# Side-chain swaps in a minibinder for a Kineococcus universal stress protein

The target was a nucleotide-binding universal stress protein of the UspA family, from Kineococcus.

Target sequence: MTVVVAYAPTPEGEAALEAGVEEAQRRGEDLFVLNAPAGAALAEKTYASPDQLEQVRRRLAGTAVRAQVVQRAGQGDTADVVVDALHELNASAVVVGHRRRTPVGKFLMGSAAQRIILDAPCPVISVKPALRG

Starting minibinder: GPYPPPGADILYVDSELRKAGGLINAVEDEDTGELYLLVRKNGKLKAYDYDSVESFDSADELLDFVKSKDVPKERYDEVKKALQ

The predicted pose of the binder on its target:
């Protein structure tokens, strides 16, 4: 059985990864770390580079959790790609990150966390990154 | 329990909440980015954010809460329909 993490190289994505490792350990399950940026370019904030993905793999190798790290870049809206993976894997839970706030005047689109909470076929754990200081 | 302890910065949506029809919606304030989980539990209407929970005595109070946030009309209408 598998816990899925919606990962990005952002404070919220790193919080989701940490919580996902803990949840997989608590459940005694495998971890599936999915990076699903809507775009396939380095300019995209949520895109994890090959080096960043390898760093995640090394961090996970130091844990007792059996894990995969997979990127599905440019395959559509992040939440849709994640939800599809939840169905494919028969996931026991999904862990997602959510930002603490948005700068004033910024265009907002529905967050991946919101969409995953609405559409996931399994329990959802949504976390914010720890406050600094 | 099915919900996080205060101050945990975690929202937990379990299978029992979904199966019982207890999850009304998840709405996001487009101005602040704050996410609210709207639920029905034990005959009570509640809105969870990551830090706190607020309870409502009626559908109208919950709808007023949602209207007070910068929530898309589509989401507001979904909440209203679910409370009929």
């Amino acid at each position: 059985m598998t816990v899925v993490v919606a990962y990005a190289p952002t404070p919220e994505g790193e919080a989701a990864l940490e919580a996902g490792v803990e949840e997989a350990q608590r459940r005694g399950e495998d971890l599936f770390v999915l990076n699903a940026p809507a775009g396939a370019a380095l300019a995209e904030k949520t895109y994890a580079s090959p080096d960043q993905l390898e760093q995640v793999r090394r961090r996970l190798a130091g844990t007792a959790v059996r894990a995969q790290v997979v990127q599905r870049a440019g395959q559509g809206d992040t939440a849709d790609v994640v939800v599809d993976a939840l169905h494919e894997l028969n996931a026991s839970a999904v862990v997602v990150g959510h930002r603490r706030r948005t700068p004033v005047g910024k265009f907002l689109m529905g967050s991946a966390a919101q969409r995953i909470i609405l559409d996931a076929p399994c329990p959802v754990i949504s976390v914010k990154p720890a406050l600094r200081g | 329990g099915p919900y996080p302890p205060p101050g945990a910065d975690i929202l937990y949506v379990d299978s029992e909440l979904r199966k019982a029809g207890g999850l009304i919606n998840a709405v996001e304030d487009e101005d602040t980015g704050e996410l609210y989980l709207l639920v029905r539990k034990n005959g009570k209407l509640k809105a969870y954010d990551y830090d706190s929970v607020e309870s409502f005595d009626s559908a109208d109070e919950l709808l007023d809460f949602v209207k007070s946030k910068d929530v898309p009309k589509e989401r507001y209408d979904e909440v209203k329909k679910a409370l009929q």

Every structure and binding outcome described here was computed, not measured.

## The binder's second and third strands and nearby loops

Round 1 swapped L to P at position 23 and L to F at position 35. Binder L23, in a loop, grazed target I117, while L35, on the third strand, rested against target H98 and Q114. Predicted binding was much weaker. P23 met target L118, and F35 traded Q114 for I117, but the binder moved and lost hydrogen bonds to target S111 and H98. The bulkier ring or the rigid proline may have displaced it.

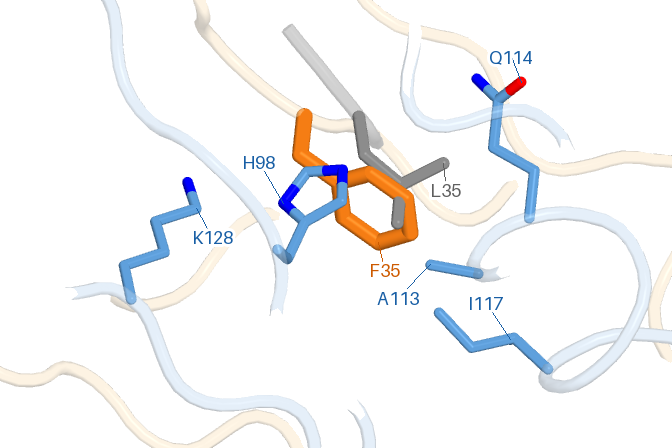
L to F at binder position 35, with the old side chain in gray, the new one in orange, and target residues including H98, Q114 and I117 in blue. Throughout, dashed lines are the polar contacts of just the one model drawn; a bond that most other predictions lack is treated as absent in the text.

Round 2 returned to the starting design and swapped L to D at position 23, beside target I117, and E to Q at position 28. Binder E28, on the second strand, formed a salt bridge with target R99 and hydrogen bonds with S111. The calculation strongly disfavored the pair. D23 found no stable partner, Q28 only brushed the target, and the binder shifted. Losing the glutamate's bonds without replacing them probably hurt, as might placing a charge near a hydrophobic patch.

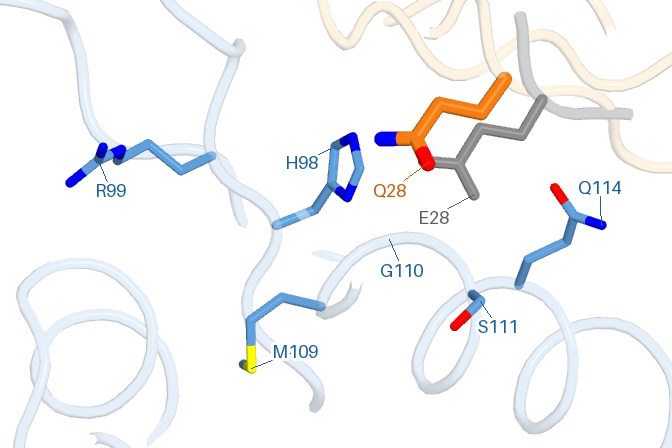
E to Q at binder position 28, with target H98, R99, S111 and Q114.

Round 3 swapped S to P at position 15, L to E at 23, A to H at 26 and T to N at 32. Binder A26 sat against target I117 and L118, its backbone hydrogen-bonded to Q114. S15, L23 and T32 lightly touched target P123, I117 and R101/T102, respectively. Predicted affinity was far lower, and the variant could not be placed reliably. Histidine may have been too large for the alanine's space, though no swap was isolated.

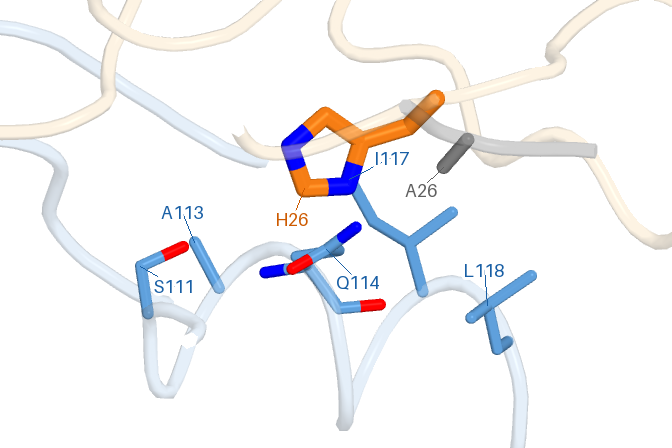
A to H at binder position 26, overlaid on the parent's pose, with target Q114, I117 and L118.

## The binder's first strand and its surroundings

Round 4 swapped Y to H at position 12, L to G at 23, E to V at 30 and R to M at 75. Binder Y12 lay over target P123 and I125, L23 skimmed I117, E30 leaned on L108, and R75 sat near the like charge of target R115. The set was expected to reduce affinity sharply. No dependable complex emerged. Any relief of charge repulsion was perhaps outweighed by lost hydrophobic surface at positions 12 and 23.

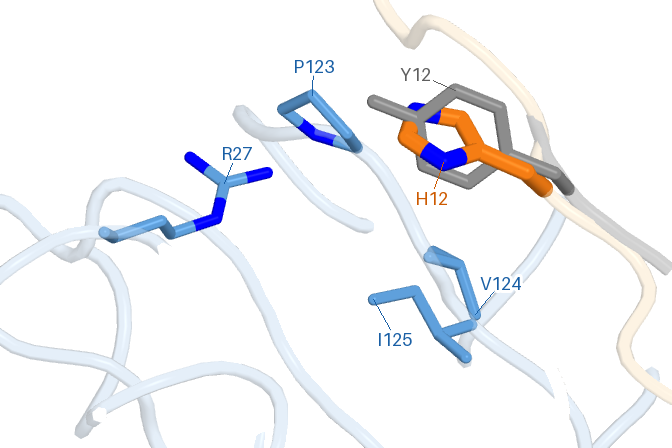
Y to H at binder position 12, with target P123, V124 and I125.

Round 5 swapped I to L at position 10 and D to Y at 31. Binder I10, on the first strand, contacted target V127, and the loop residue D31 grazed target L108. Predicted binding was weaker. L10 reached both I125 and V127, Y31 made only glancing contacts, and binder V13 lost target I117. These contacts did not clearly explain the result, although leucine generally suits a strand less well than beta-branched isoleucine does.

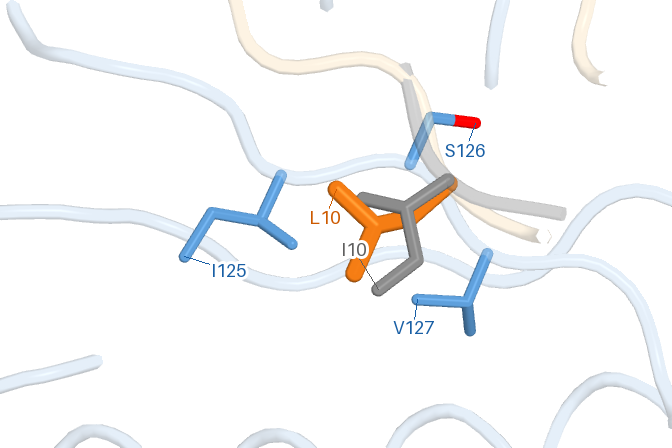
I to L at binder position 10, with target I125, S126 and V127.

Round 6 swapped D to G at position 9, V to A at 13, N to G at 25 and Y to F at 50. Binder D9 had a salt bridge to target R100 and a backbone hydrogen bond to K128. V13 touched target I117 and paired backbones with V124, while N25 brushed L118. Y50 nestled against target H98 and S126 through K128, hydrogen-bonding to S126.

The calculation disfavored the combination. G9 lost both bonds, A13 kept only its backbone pairing, G25 still brushed L118, and F50 kept its packing without the hydrogen bond. Several small losses probably added up.

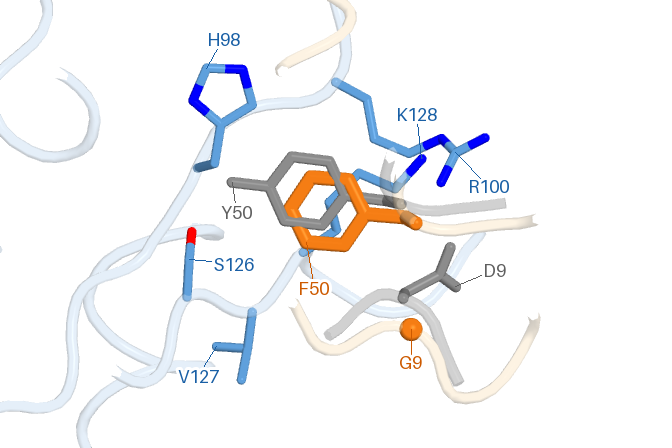
Y to F at binder position 50 and D to G at 9, with target H98, R100, S126 and K128.

Round 7 swapped D to W at position 9, L to I at 11, V to L at 13 and Y to E at 50. Binder D9, L11 and V13 made backbone hydrogen bonds to target K128, S126 and V124, the pattern of paired strands, and Y50 covered the S126 to K128 stretch. Predicted affinity was much lower, with no trustworthy placement. Removing the tyrosine ring while altering the paired strand may have undermined both contacts.

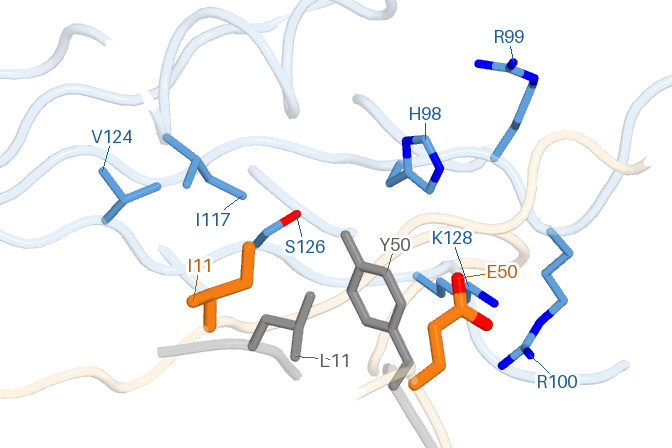
L to I at binder position 11 and Y to E at 50, overlaid on the parent's pose, with target H98, V124, S126 and K128.

Round 8 swapped D to N at position 9 and S to D at 15. Binder D9 was bonded to target R100 and K128, and S15, in the first helix, just reached target P123. The pair was expected to enhance affinity, and this variant became the parent sequence.

N9 gave up the salt bridge but kept the backbone bond and settled against K128, while D15 sat closer against P123. Binder E28 switched its salt bridge from target R99 to R101, and L35 gained target A113, although Y12 lost P123 and V13 lost I117. With such mixed changes the cause was unclear, but the R100 salt bridge appeared dispensable.

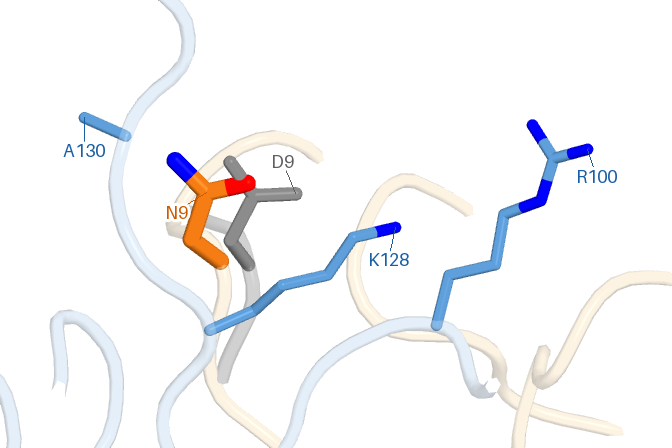
D to N at binder position 9, with target R100, K128 and A130.

## Around target H98

Round 9 swapped V to I at position 13, D to R at 31, G to Q at 33 and L to H at 35. Binder V13 paired with target V124, D31 grazed K106, the G33 backbone hydrogen-bonded to H98, and L35 fitted against H98, A113 and Q114. The calculation strongly disfavored the set.

I13 added packing with target I117 and V124, R31 had no lasting contact, and Q33 bonded to the R101 backbone instead of H98. H35 retained only H98, and binder A26 lost Q114 and L118. A polar ring in the leucine's place probably loosened the fit against the target's helix.

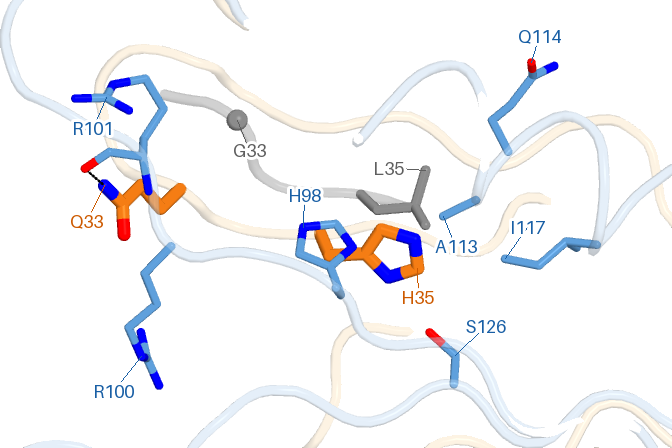
L to H at binder position 35 and G to Q at 33, with target H98, R101, A113 and Q114.

Round 10 swapped E to Q at position 30, D to Y at 31, G to I at 33 and L to F at 35. Binder E30 and D31 lay loosely near target K106, G33 bonded to H98, and L35 contacted H98, A113 and Q114. Predicted binding was far weaker, and the binder's position was uncertain. Crowding at positions 33 and 35 was a plausible cause.

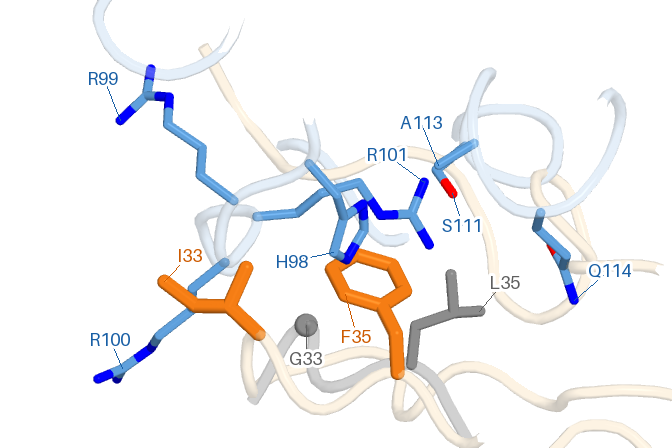
L to F at binder position 35 and G to I at 33, overlaid on the parent's pose, with target H98, R101, A113 and Q114.

Round 11 made a single swap, Y to Q at position 50. The tyrosine, in a binder loop, spanned target H98, S126, V127 and K128. This was expected to reduce affinity greatly. Q50 held no persistent contact, the binder shifted, and N9 lost its backbone bond to target K128. Glutamine can form hydrogen bonds but lacks a broad, flat face, so the ring was probably an anchor.

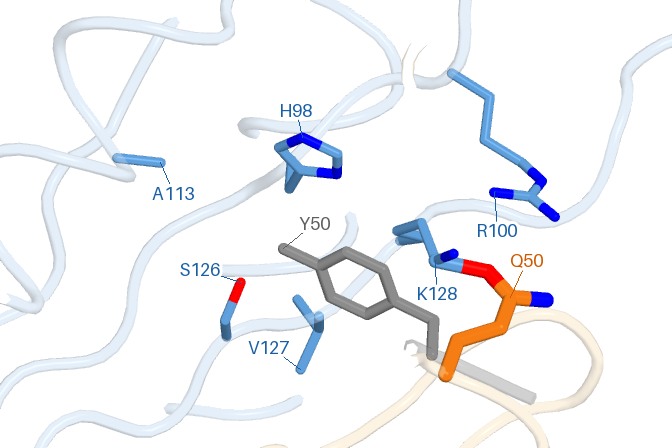
Y to Q at binder position 50, with target H98, S126, V127 and K128.

Round 12 swapped E to Y at position 28. The glutamate had a salt bridge to target R101 and hydrogen bonds to S111. Predicted affinity was higher, and the variant became the parent sequence. Y28 lay against target H98, G110 and S111 and hydrogen-bonded to the M109 backbone, while binder N9 gained a hydrogen bond to target R100. Unlike the glutamine of round 2, tyrosine apparently made up for the missing charge with ring packing and a new polar contact.

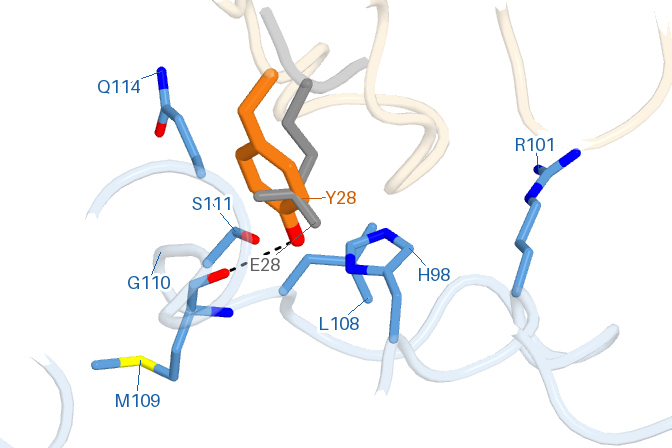
E to Y at binder position 28, with target H98, R101, M109, G110 and S111.

## Along target I117 to K128

Round 13 swapped P to Y at position 4, V to F at 13, D to P at 15 and L to F at 23. Binder P4 had no regular partner, V13 paired with target V124, D15 rested on P123, and L23 grazed I117. The calculation favored the set, which became the parent sequence.

Y4 only brushed target I125, but F13 reached I117 while keeping its backbone bond, P15 met C122 and P123, and F23 covered L118. Binder Y12 regained target P123, and R18 added packing with L118 and a hydrogen bond to its backbone. Fuller coverage of this hydrophobic surface likely helped, though no single swap could be credited.

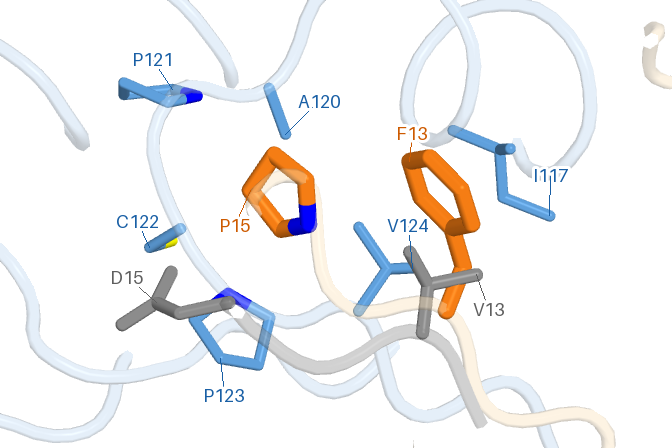
V to F at binder position 13 and D to P at 15, with target I117, C122, P123 and V124.

Round 14 swapped Y to I at position 12, N to W at 25, E to F at 30 and Y to S at 50. Binder Y12 covered target P123 and I125, and Y50 covered H98 and S126 through K128. N25 was in slight contact with target L118, as was E30 with K106 and L108. Predicted binding was much weaker, with no credible arrangement of the complex. Given round 11, losing Y50 may have been enough.

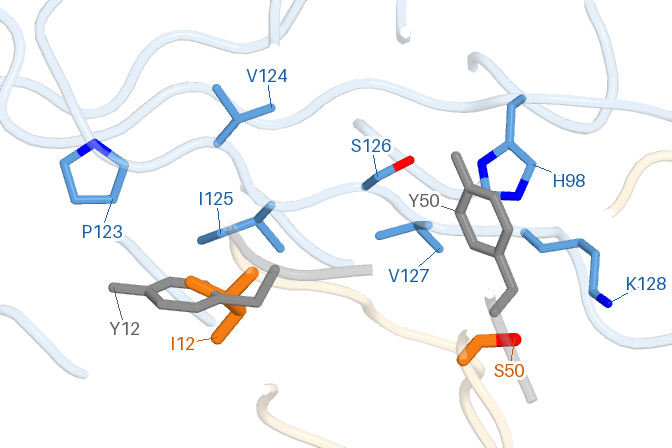
Y to S at binder position 50 and Y to I at 12, with target H98, P123, I125 and S126.

Round 15 swapped L to F at position 11, where the binder's backbone hydrogen-bonded to target S126. Predicted affinity was far lower. F11 kept that bond and added packing against S126, but binder R18, L35 and Y50 lost their packing with target L118, A113 and V127, respectively. The larger side chain may have wedged its neighbors away from the target.

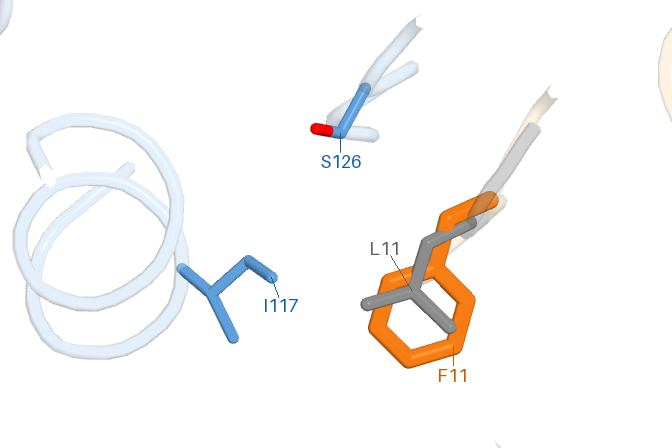
L to F at binder position 11, with target I117 and S126.

Round 16 swapped P to W at position 15, where the proline sat against target C122 and P123. The calculation strongly disfavored it. W15 spread across target A120 through P123 and binder F13 gained packing with V124, while R18 lost its packing with L118. The contacts did not explain so large a drop. Proline's rigidity may have helped shape the binder's first helix.

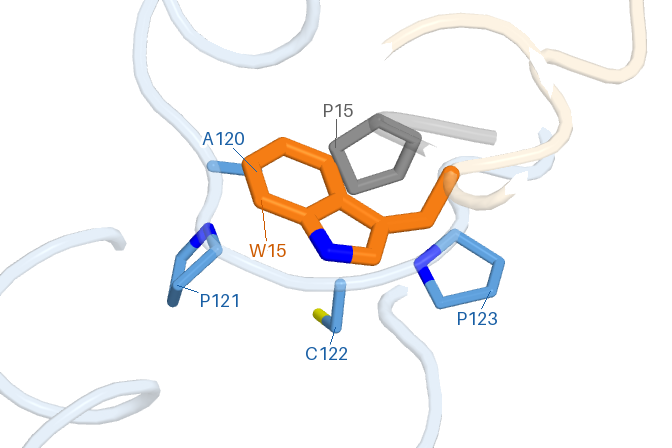
P to W at binder position 15, with target A120, P121, C122 and P123.

## The complex as a whole

The best design came from round 13 and differed from the start at Y4, N9, F13, P15, F23 and Y28. Its interface was modelled with confidence, and its predicted binding was much stronger than the starting design's.

Final minibinder: GPYYPPGANILYFDPELRKAGGFINAVYDEDTGELYLLVRKNGKLKAYDYDSVESFDSADELLDFVKSKDVPKERYDEVKKALQ

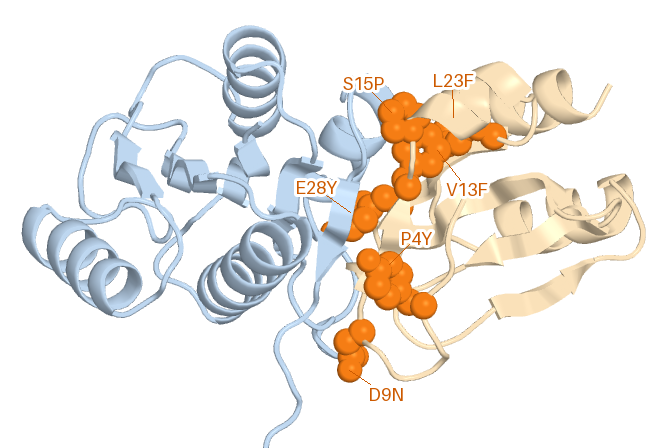
The whole final complex, with the target in pale blue, the binder in pale orange, and side chains that differ from the start as orange spheres.

The predictions favored a binder strand whose backbone at positions 9, 11 and 13 paired with target K128, S126 and V124, with binder I10 and Y12 covering the hydrophobic side chains alongside. They favored tyrosines at positions 28 and 50, both meeting target H98 and each combining ring packing with a hydrogen bond. These two positions had the clearest evidence, from single swaps. As a group, the predictions also favored F13 and F23 over target I117 and L118, with a compact proline at position 15. Salt bridges from positions 9 and 28 appeared unnecessary, although binder E34 kept one with target K128.

The predictions argued against glutamine in place of Y50 and against large aromatics at positions 11 and 15, even where those made extra contacts. Less directly, since the swaps came in groups, they favored keeping A26 and G33 small, retaining leucine at 35, and avoiding acidic residues at 23.